Target, a DUF4364 domain-containing protein from Bacillota (possibly one domain of it): MTGNDYELSLNKLMILFLIEKAGLPLSNTQLSDFLLVSDYTDYFSLQTYIGQMMDARLLKSSKISSHTIYDITDAGCETLEYFKNHIPESIKDDMIIYLKNNKYDIKSKFDVVADYIPEKNGDFYVNCIAKEDNKNLIEINLRVTEKEEALKICDAWESKSHEIYKQLLYSLLQ

Starting binder, a 64-residue minibinder: PSKKEREQIAEARVAAKGVVGLLPPEQWEVENVVKLAKELIPNFDVDDLREIAREAIAEQRARQ

Here is the predicted structure of the unmutated complex.
């Protein structure tokens, strides 16, 4: 902000974030649709950023027919992890909304916890929690009569929670 | 160098390369790269980081 402040290119960070969250390579048109329409950059600057990121091996390209698509590299993923907190949360939210509105299966940070508590009457109370991007997604409590059932539920929650949440949503939204 | 030192050097190289890739070319200067990379690896030796930054900048310029 003052003097000789050096700033990482927000637009380059946004390109990394967008491709990583999309979970698949994106075309020039797809990158342009967000960055140009939202007035974050212009077309020529965007091409310059992509070229510089290719030269730095943060992005890689491939061709499908006559179209070039861009994907994030392992180095790009590591770089994004180091610097992602330099992206304002409002801009991250905008990118996530854009991806959802355009039907992408968004990569998300999924955190799941399950545990059980024995009750005085011999039953077991199992508490299962799933969070997505630090937001509570679902919390359920299940009563079971056998310790083995409680343990199986806790183990199963690790791998099945996302599918269960989707099934519950589908059922309730009918 | 020890195993731990090799891991720290590898980490510093990733940080420096990432910083160079995220900076505009007019800011590809050793002290800019060191300043930003130091935020990520504050306990790494500054003189070693300067050498790593110089290498990362040279590599990026060679690719153009």
């Amino acid at each position: 902000m003052t003097g000789n402040d050096y700033e990482l290119s927000l637009n380059k960070l946004m390109i990394l974030f967008l491709i990583e969250k999309a979970g698949l390579p994106l075309s020039n048109t797809q990158l342009s649709d967000f960055l140009l329409v939202s007035d974050y950059t212009d077309y020529f600057s965007l091409q310059t950023y992509i070229g510089q990121m290719m030269d730095a091996r943060l992005l890689k390209s491939s061709k499908i027919s006559s179209h070039t698509i861009y994907d994030i590299t392992d180095a790009g993923c590591e770089t994004l992890e180091y610097f992602k907190n330099h992206i304002p949360e409002s801009i991250k939210d905008d990118m996530i909304i854009y991806l959802k509105n355009n039907k992408y299966d968004i990569k998300s940070k999924f955190d799941v916890v399950a545990d059980y508590i024995p009750e005085k009457n011999g039953d077991f109370y199992v508490n299962c929690i799933a969070k997505e991007d630090n937001k509570n997604l679902i919390e359920i409590n299940l009563r079971v009569t056998e310790k083995e059932e409680a343990l199986k539920i806790c183990d199963a929650w690790e791998s099945k929670s996302h599918e269960i949440y989707k099934q519950l949503l589908y059922s309730l939204l009918q | 160098p020890s195993k731990k030192e090799r891991e720290q050097i590898a980490e510093a190289r990733v940080a420096a390369k990432g910083v160079v890739g995220l900076l505009p070319p007019e800011q590809w200067e050793v002290e800019n790269v060191v300043k930003l990379a130091k935020e990520l690896i504050p306990n790494f030796d500054v003189d070693d980081l300067r050498e790593i930054a110089r290498e990362a900048i040279a590599e990026q310029r060679a690719r153009q």

The site combines a target loop bearing Tyr6 and Leu8 with helical surfaces carrying Lys12, Leu13, Thr79, Tyr82 and Phe83. Gln52, Asp55, Ala56 and Arg57 lie along one side. The binder's first two helices and their connecting loop cover the main patch, while helix 3 meets the side patch.

All structures and outcomes here are computed, so statements about binding are predictions, not measurements. Each trial modifies the template, the best design so far. Substituted residues belong to the binder and their contact partners to the target.

## Trial 1: position 40

L40W is computed to be strongly favorable and becomes the template. In helix 2, Leu40 packs against target Tyr82 and Phe83. The broader indole keeps both and reaches Glu78 and Thr79, plausibly burying more surface. Binder Glu39 also gains contact with target Phe83 and a hydrogen bond to His86, while binder Leu23 meets Leu8.

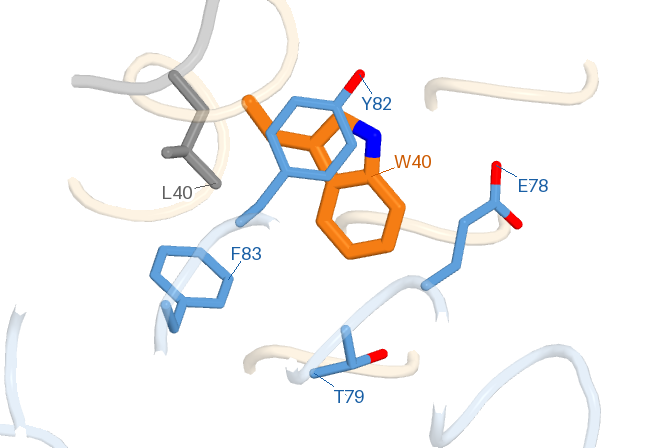
L40W beside target Glu78, Thr79, Tyr82 and Phe83, with the old side chain gray, the new one orange and target residues blue. Only one of the repeated predictions is pictured each time, with dashes for its possible hydrogen bonds; the text follows the consensus of the predictions, so the two can differ.

## Trial 2: positions 17 and 27

K17L+Q27V is about neutral, and the template stands. Either residue at 17 only grazes target Ala56. In the loop, Val27 retains the packing on Tyr6 but cannot make the glutamine's hydrogen bond to the Glu7 backbone, which therefore seems dispensable.

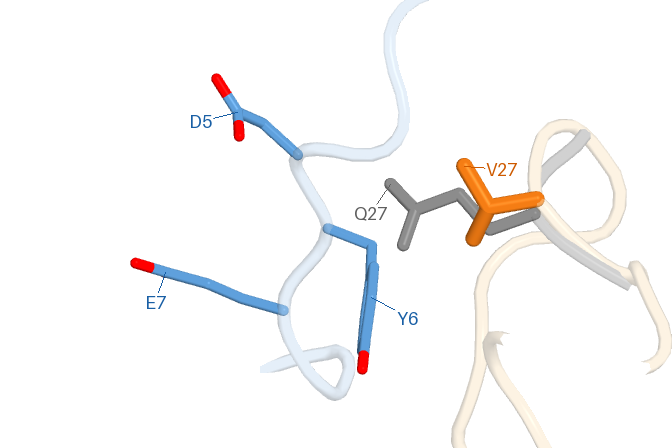
Q27V with target Asp5, Tyr6 and Glu7.

## Trial 3: positions 18, 22, 27 and 63

G18A+L22I+Q27E+R63K is far inferior by the score. No reliable complex is predicted, so only the old contacts offer clues. Leu22, in helix 1, nestles among target Leu8, Lys12, Leu13, Leu58, Thr79 and Phe83, with Gly18 close by. Altered branching or an added methyl could disturb that fit, but neither is isolated.

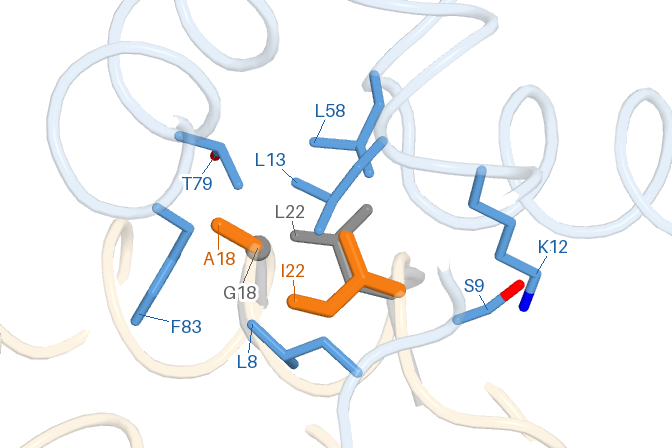
L22I and G18A laid onto the earlier pose, with target residues including Leu8, Leu13, Leu58 and Phe83.

## Trial 4: position 19

V19A is computed to be highly unfavorable. Val19, in helix 1, rests on target Phe83, whereas alanine makes no consistent contact. Binder Leu22 also loses target Leu58, and Leu23 loses Leu8, suggesting that valine supports the surrounding packing in this template.

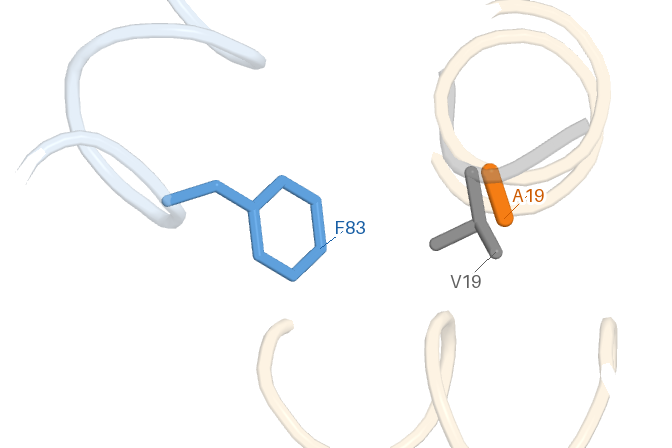
V19A beside target Phe83.

## Trial 5: positions 24 and 41

P24L+I41V is superior by the score and is carried forward. Loop residue Pro24 only brushes target Glu7, while leucine extends to Ser9 and Tyr49. Neither residue at 41 has a lasting target contact. The new nonpolar packing is the likelier explanation, although the substitutions are not separated.

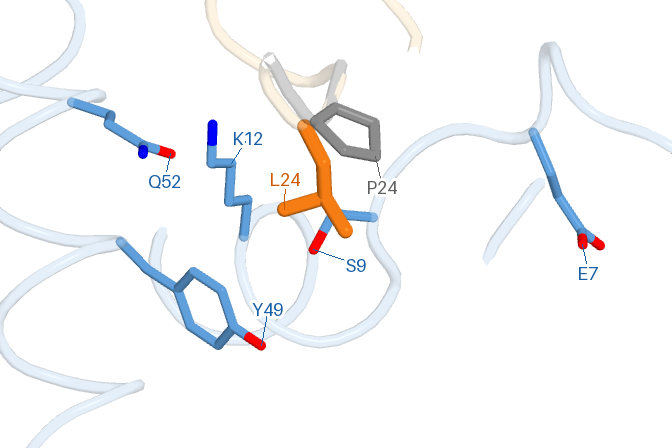
P24L with target Glu7, Ser9, Lys12, Tyr49 and Gln52.

## Trial 6: position 11

E11Q leaves the score essentially unchanged and is not adopted. Both side chains merely skim target Tyr82, so the charge at this helix 1 position appears to matter little.

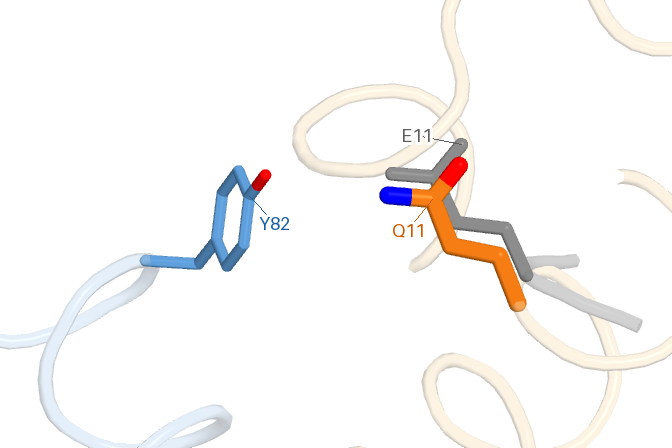
E11Q near target Tyr82.

## Trial 7: positions 22 and 32

For L22V+N32Y, the computed effect is strongly unfavorable. The shorter Val22 keeps its backbone hydrogen bond to target Ser9 but no longer reaches Leu58 or Phe83, probably underfilling the pocket. In helix 2, Tyr32 packs on Asp5 and Tyr6 but gives up a hydrogen bond to the Asp5 backbone. Binder Leu36 also loses Tyr6, so either substitution could contribute.

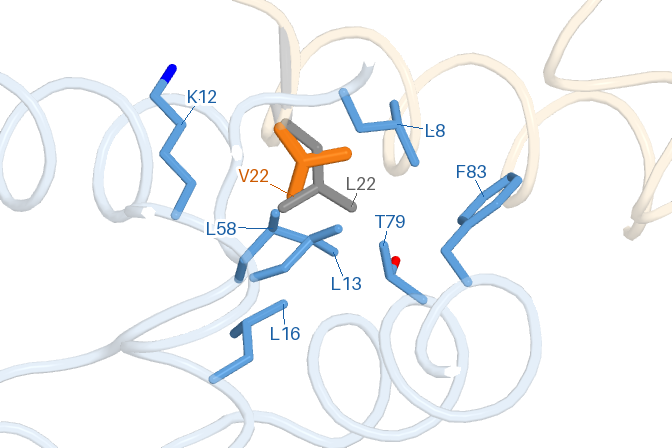
L22V among target residues including Leu8, Leu13, Leu58 and Phe83.

## Trial 8: positions 18 and 27

By the score, G18Y+Q27F is greatly inferior, and the model finds no dependable binding arrangement. Gly18 lies near target Leu58 and Thr79, where a tyrosine ring may not fit. Phe27 replaces a glutamine now touching Asp5, and its share of the loss is unknown.

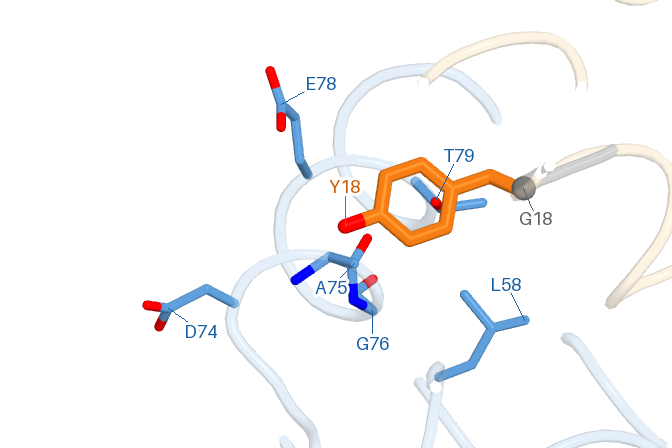
G18Y laid onto the earlier pose, with target residues including Leu58, Glu78 and Thr79.

## Trial 9: positions 22, 39, 60 and 63

L22E+E39Q+Q60F+R63K is computed to be very unfavorable, with no trustworthy placement of the binder. Burying a carboxylate in the largely nonpolar pocket of Leu22 is the leading suspect. However, the other three old residues make hydrogen bonds to target His86 and the backbones of Gln52 and Asp55, and these are also at risk.

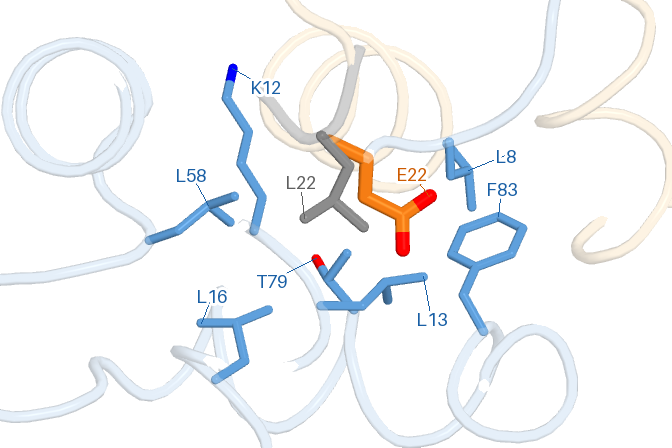
L22E laid onto the earlier pose, with target residues including Leu8, Lys12, Leu13 and Phe83.

## Trial 10: position 19

V19A, made on the current template, is far inferior by the score. This time alanine touches target Phe83, as does binder Leu36, but binder Leu22 again loses Leu58. Merely reaching the ring seems insufficient here, perhaps because alanine fills less space beside it.

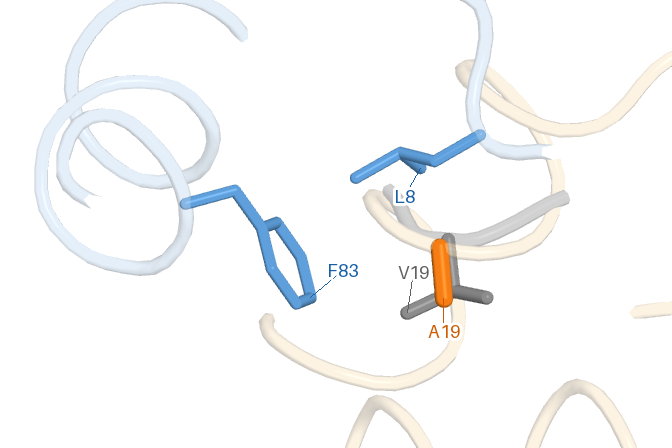
V19A with target Leu8 and Phe83.

## Trial 11: positions 32 and 39

N32D+E39D is computed to be markedly unfavorable. Asp32 stays against target Tyr6 but lacks the amide donor for bonding to the Asp5 backbone, and it adds negative charge near an acidic loop. Asp39, one carbon shorter than glutamate, loses both Phe83 and the hydrogen bond to His86. Either helix 2 substitution may be costly.

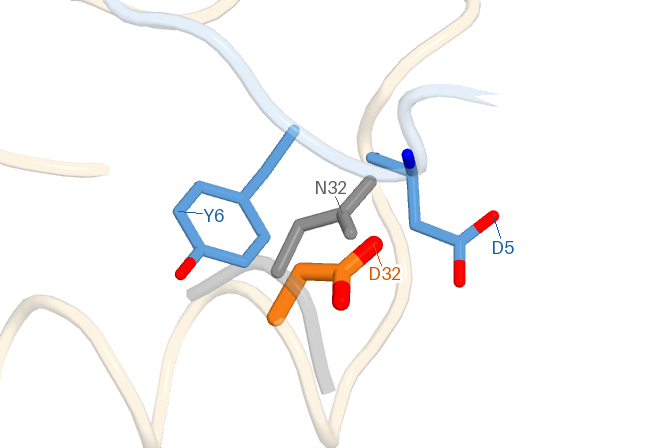
N32D with target Asp5 and Tyr6.

## Trial 12: positions 11, 21, 32 and 36

The score rates E11D+G21A+N32T+L36E as much inferior, and the predicted docking is unreliable. Glu36 introduces charge where leucine packed on target Tyr6 and Leu8. Ala21 adds bulk where the glycine backbone bonds to Lys12. Both are plausible causes, but the four effects cannot be separated.

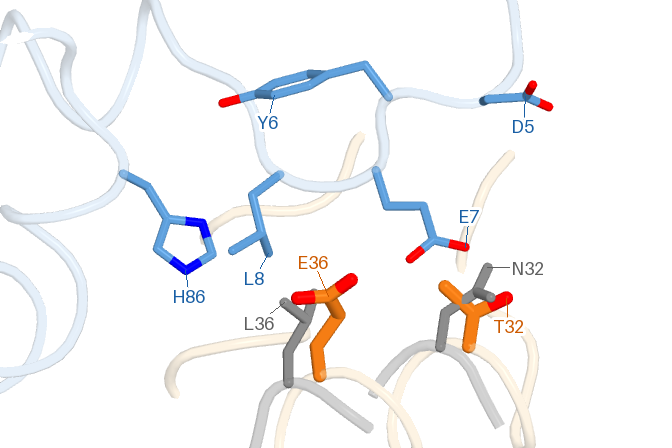
L36E and N32T with target Asp5, Tyr6, Glu7, Leu8 and His86.

## Trial 13: position 36

L36F is computed to be roughly neutral, so the template is retained. The ring keeps leucine's contacts with target Tyr6 and Leu8 and adds Glu7, Phe83 and His86. Touching more residues does not guarantee better predicted binding.

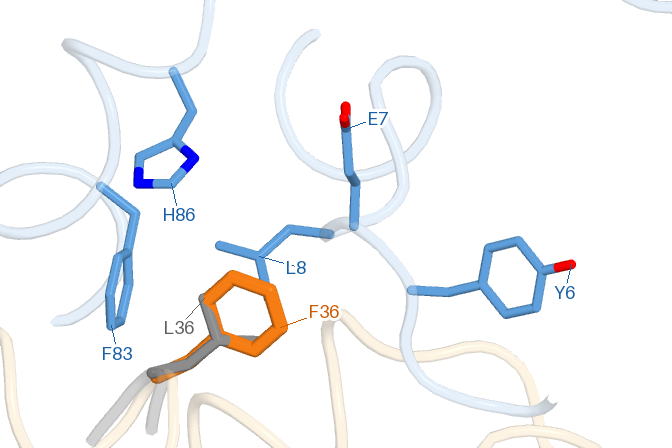
L36F with target Tyr6, Glu7, Leu8, Phe83 and His86.

## Trial 14: positions 11, 32, 36 and 40

E11Q+N32T+L36F+W40V is computed to be favorable and becomes the template. Gln11 still skims target Tyr82, and Thr32 keeps Tyr6 without the bond to Asp5. Phe36 lies against Glu7, Leu8 and His86, while Val40 holds Tyr82 and Phe83 but releases Glu78 and Thr79. Elsewhere, binder Val14 picks up target Glu78 and binder Glu29 bonds to Asn4.

E11Q and L36F were each neutral alone, so the gain presumably involves the other substitutions or their combination. One possibility is that a larger residue at 36 and a smaller one at 40 let helix 2 settle better.

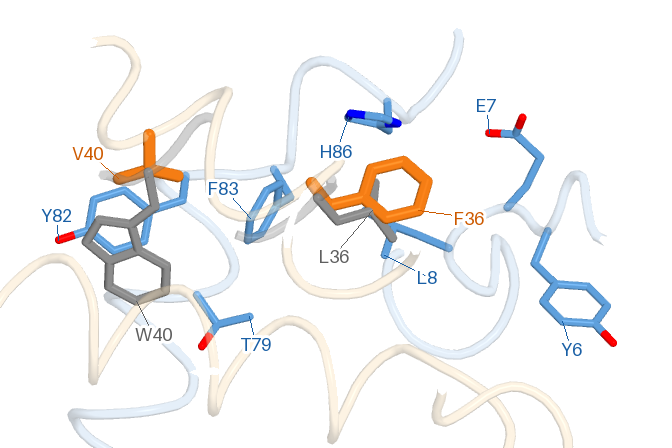
L36F and W40V with target residues including Leu8, Tyr82, Phe83 and His86.

## Trial 15: positions 25 and 63

P25D+R63K is inferior by the score. Pro25 packs on target Gln52, which aspartate hardly reaches, and removing proline may loosen the loop. In helix 3, Lys63 preserves both the hydrogen bond to the Asp55 backbone and the positive charge near Arg57. Hydrogen bonds from binder Glu29 to Asn4 and from binder Gln60 to Asp55 disappear.

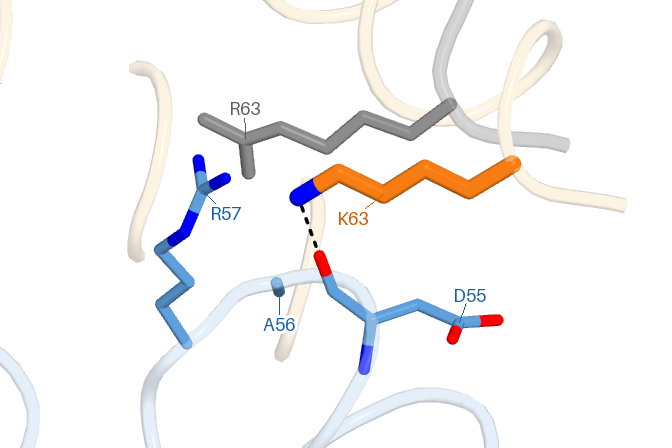
R63K with target Asp55, Ala56 and Arg57.

## Trial 16: positions 19, 29, 39 and 63

Computation finds V19I+E29D+E39V+R63M strongly unfavorable. Ile19 keeps target Phe83, but binder Leu22 loses it. Asp29 falls short of Asn4 and Tyr6, and Val39 trades the bond to His86 for packing on Phe83. Met63 removes the like charge near Arg57, along with the bond to the Asp55 backbone. The combined loss of polar contacts may explain the decline.

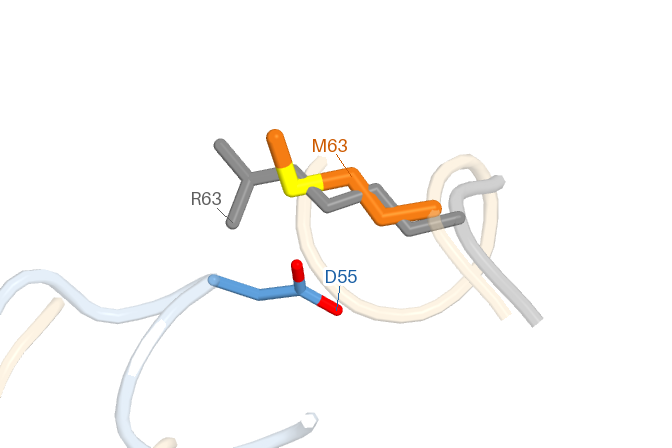
R63M beside target Asp55, with the old binder laid onto the new pose.

## Trial 17: position 60

Q60N is about equivalent by the score, leaving the template in place. The shorter amide still packs on target Ala56 but loses the hydrogen bond to the Asp55 backbone. That peripheral bond apparently contributes little.

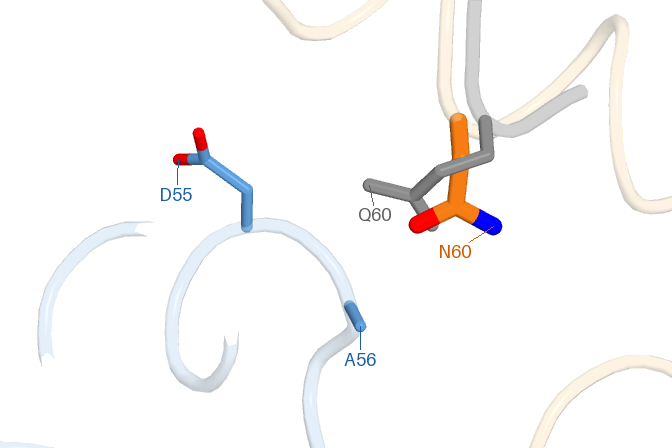
Q60N with target Asp55 and Ala56.

## Trial 18: positions 22 and 60

L22Y+Q60H is computed to be severely unfavorable and yields no credible complex. Tyrosine is probably too bulky for the space that Leu22 occupies between target Leu8, Leu13 and Phe83. Position 60 tolerated asparagine, which points toward position 22, although histidine is not tested alone.

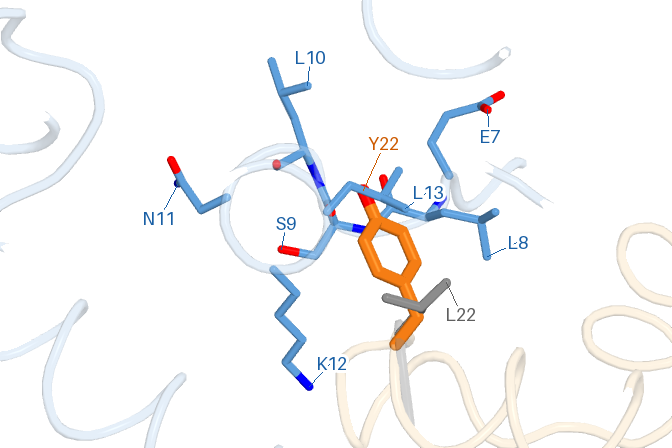
L22Y laid onto the earlier pose, with target residues including Leu8, Ser9, Lys12 and Leu13.

## Trial 19: positions 8, 19, 24 and 36

Q8E+V19A+L24E+F36Y is about level by the score and is not adopted. Binder position 8 stays clear of the target, and Ala19 touches Phe83. Glu24 exchanges packing on Tyr49 for a hydrogen bond to Gln52. Tyr36 keeps the phenylalanine's contacts, adds Phe83 and bonds to the Tyr6 backbone. These additions may offset V19A, whose cost evidently depends on its context.

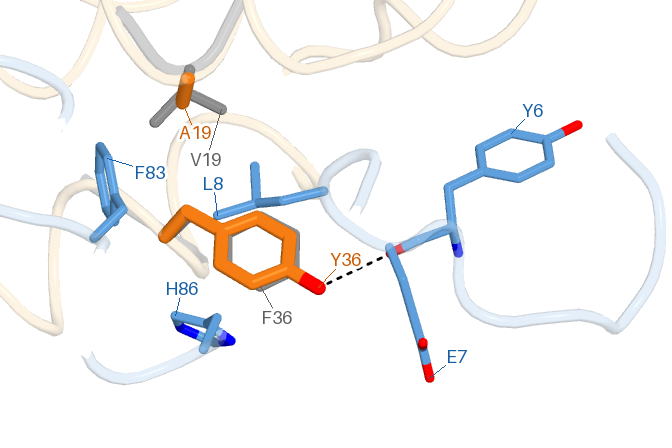
F36Y and V19A with target Tyr6, Glu7, Leu8, Phe83 and His86.

## What the predictions favor

The best design is the template from trial 14: PSKKEREQIAQARVAAKGVVGLLLPEQWEVETVVKFAKEVVPNFDVDDLREIAREAIAEQRARQ

It differs from the start by E11Q+P24L+N32T+L36F+L40V+I41V and is far superior by the score, with a confidently predicted interface.

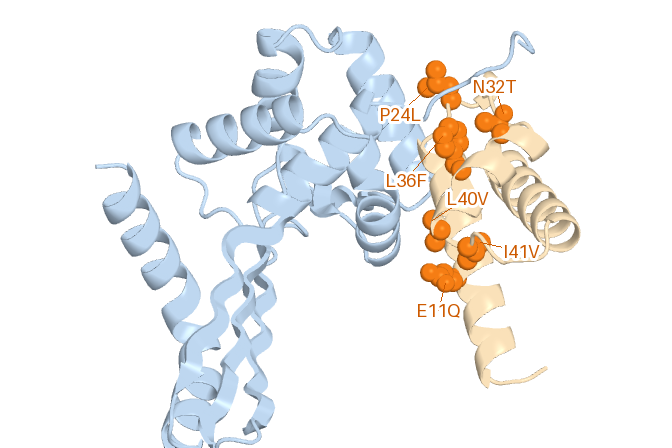
The final complex, with the target pale blue, the binder pale orange and side chains that differ from the start as orange spheres.

The predictions favor a closely fitted nonpolar center. Binder Leu22 fills the pocket around target Leu8, Leu13 and Phe83, and backbone hydrogen bonds from binder residues 21 to 23 engage Ser9 and Lys12. Every variant replacing Leu22, Gly18 or Gly21 fares much worse, though each carries other substitutions. Valine is the safest choice at 19, against target Phe83.

Around this center, the models favor leucine at 24 against target Tyr49, proline at 25 against Gln52, and hydrophobic or aromatic residues at 36 and 40, best chosen together. Phe36 with Val40 and Thr32 is the best combination found. Glutamates at 29 and 39 have the reach to bond to target Asn4 and His86, while positions 11, 17 and 60 tolerate the neutral substitutions noted above.

The predictions argue against charge at 22 or 36, added bulk at 18 or 21, any reshaping of Leu22, and shortening the glutamates that reach the rim of the site.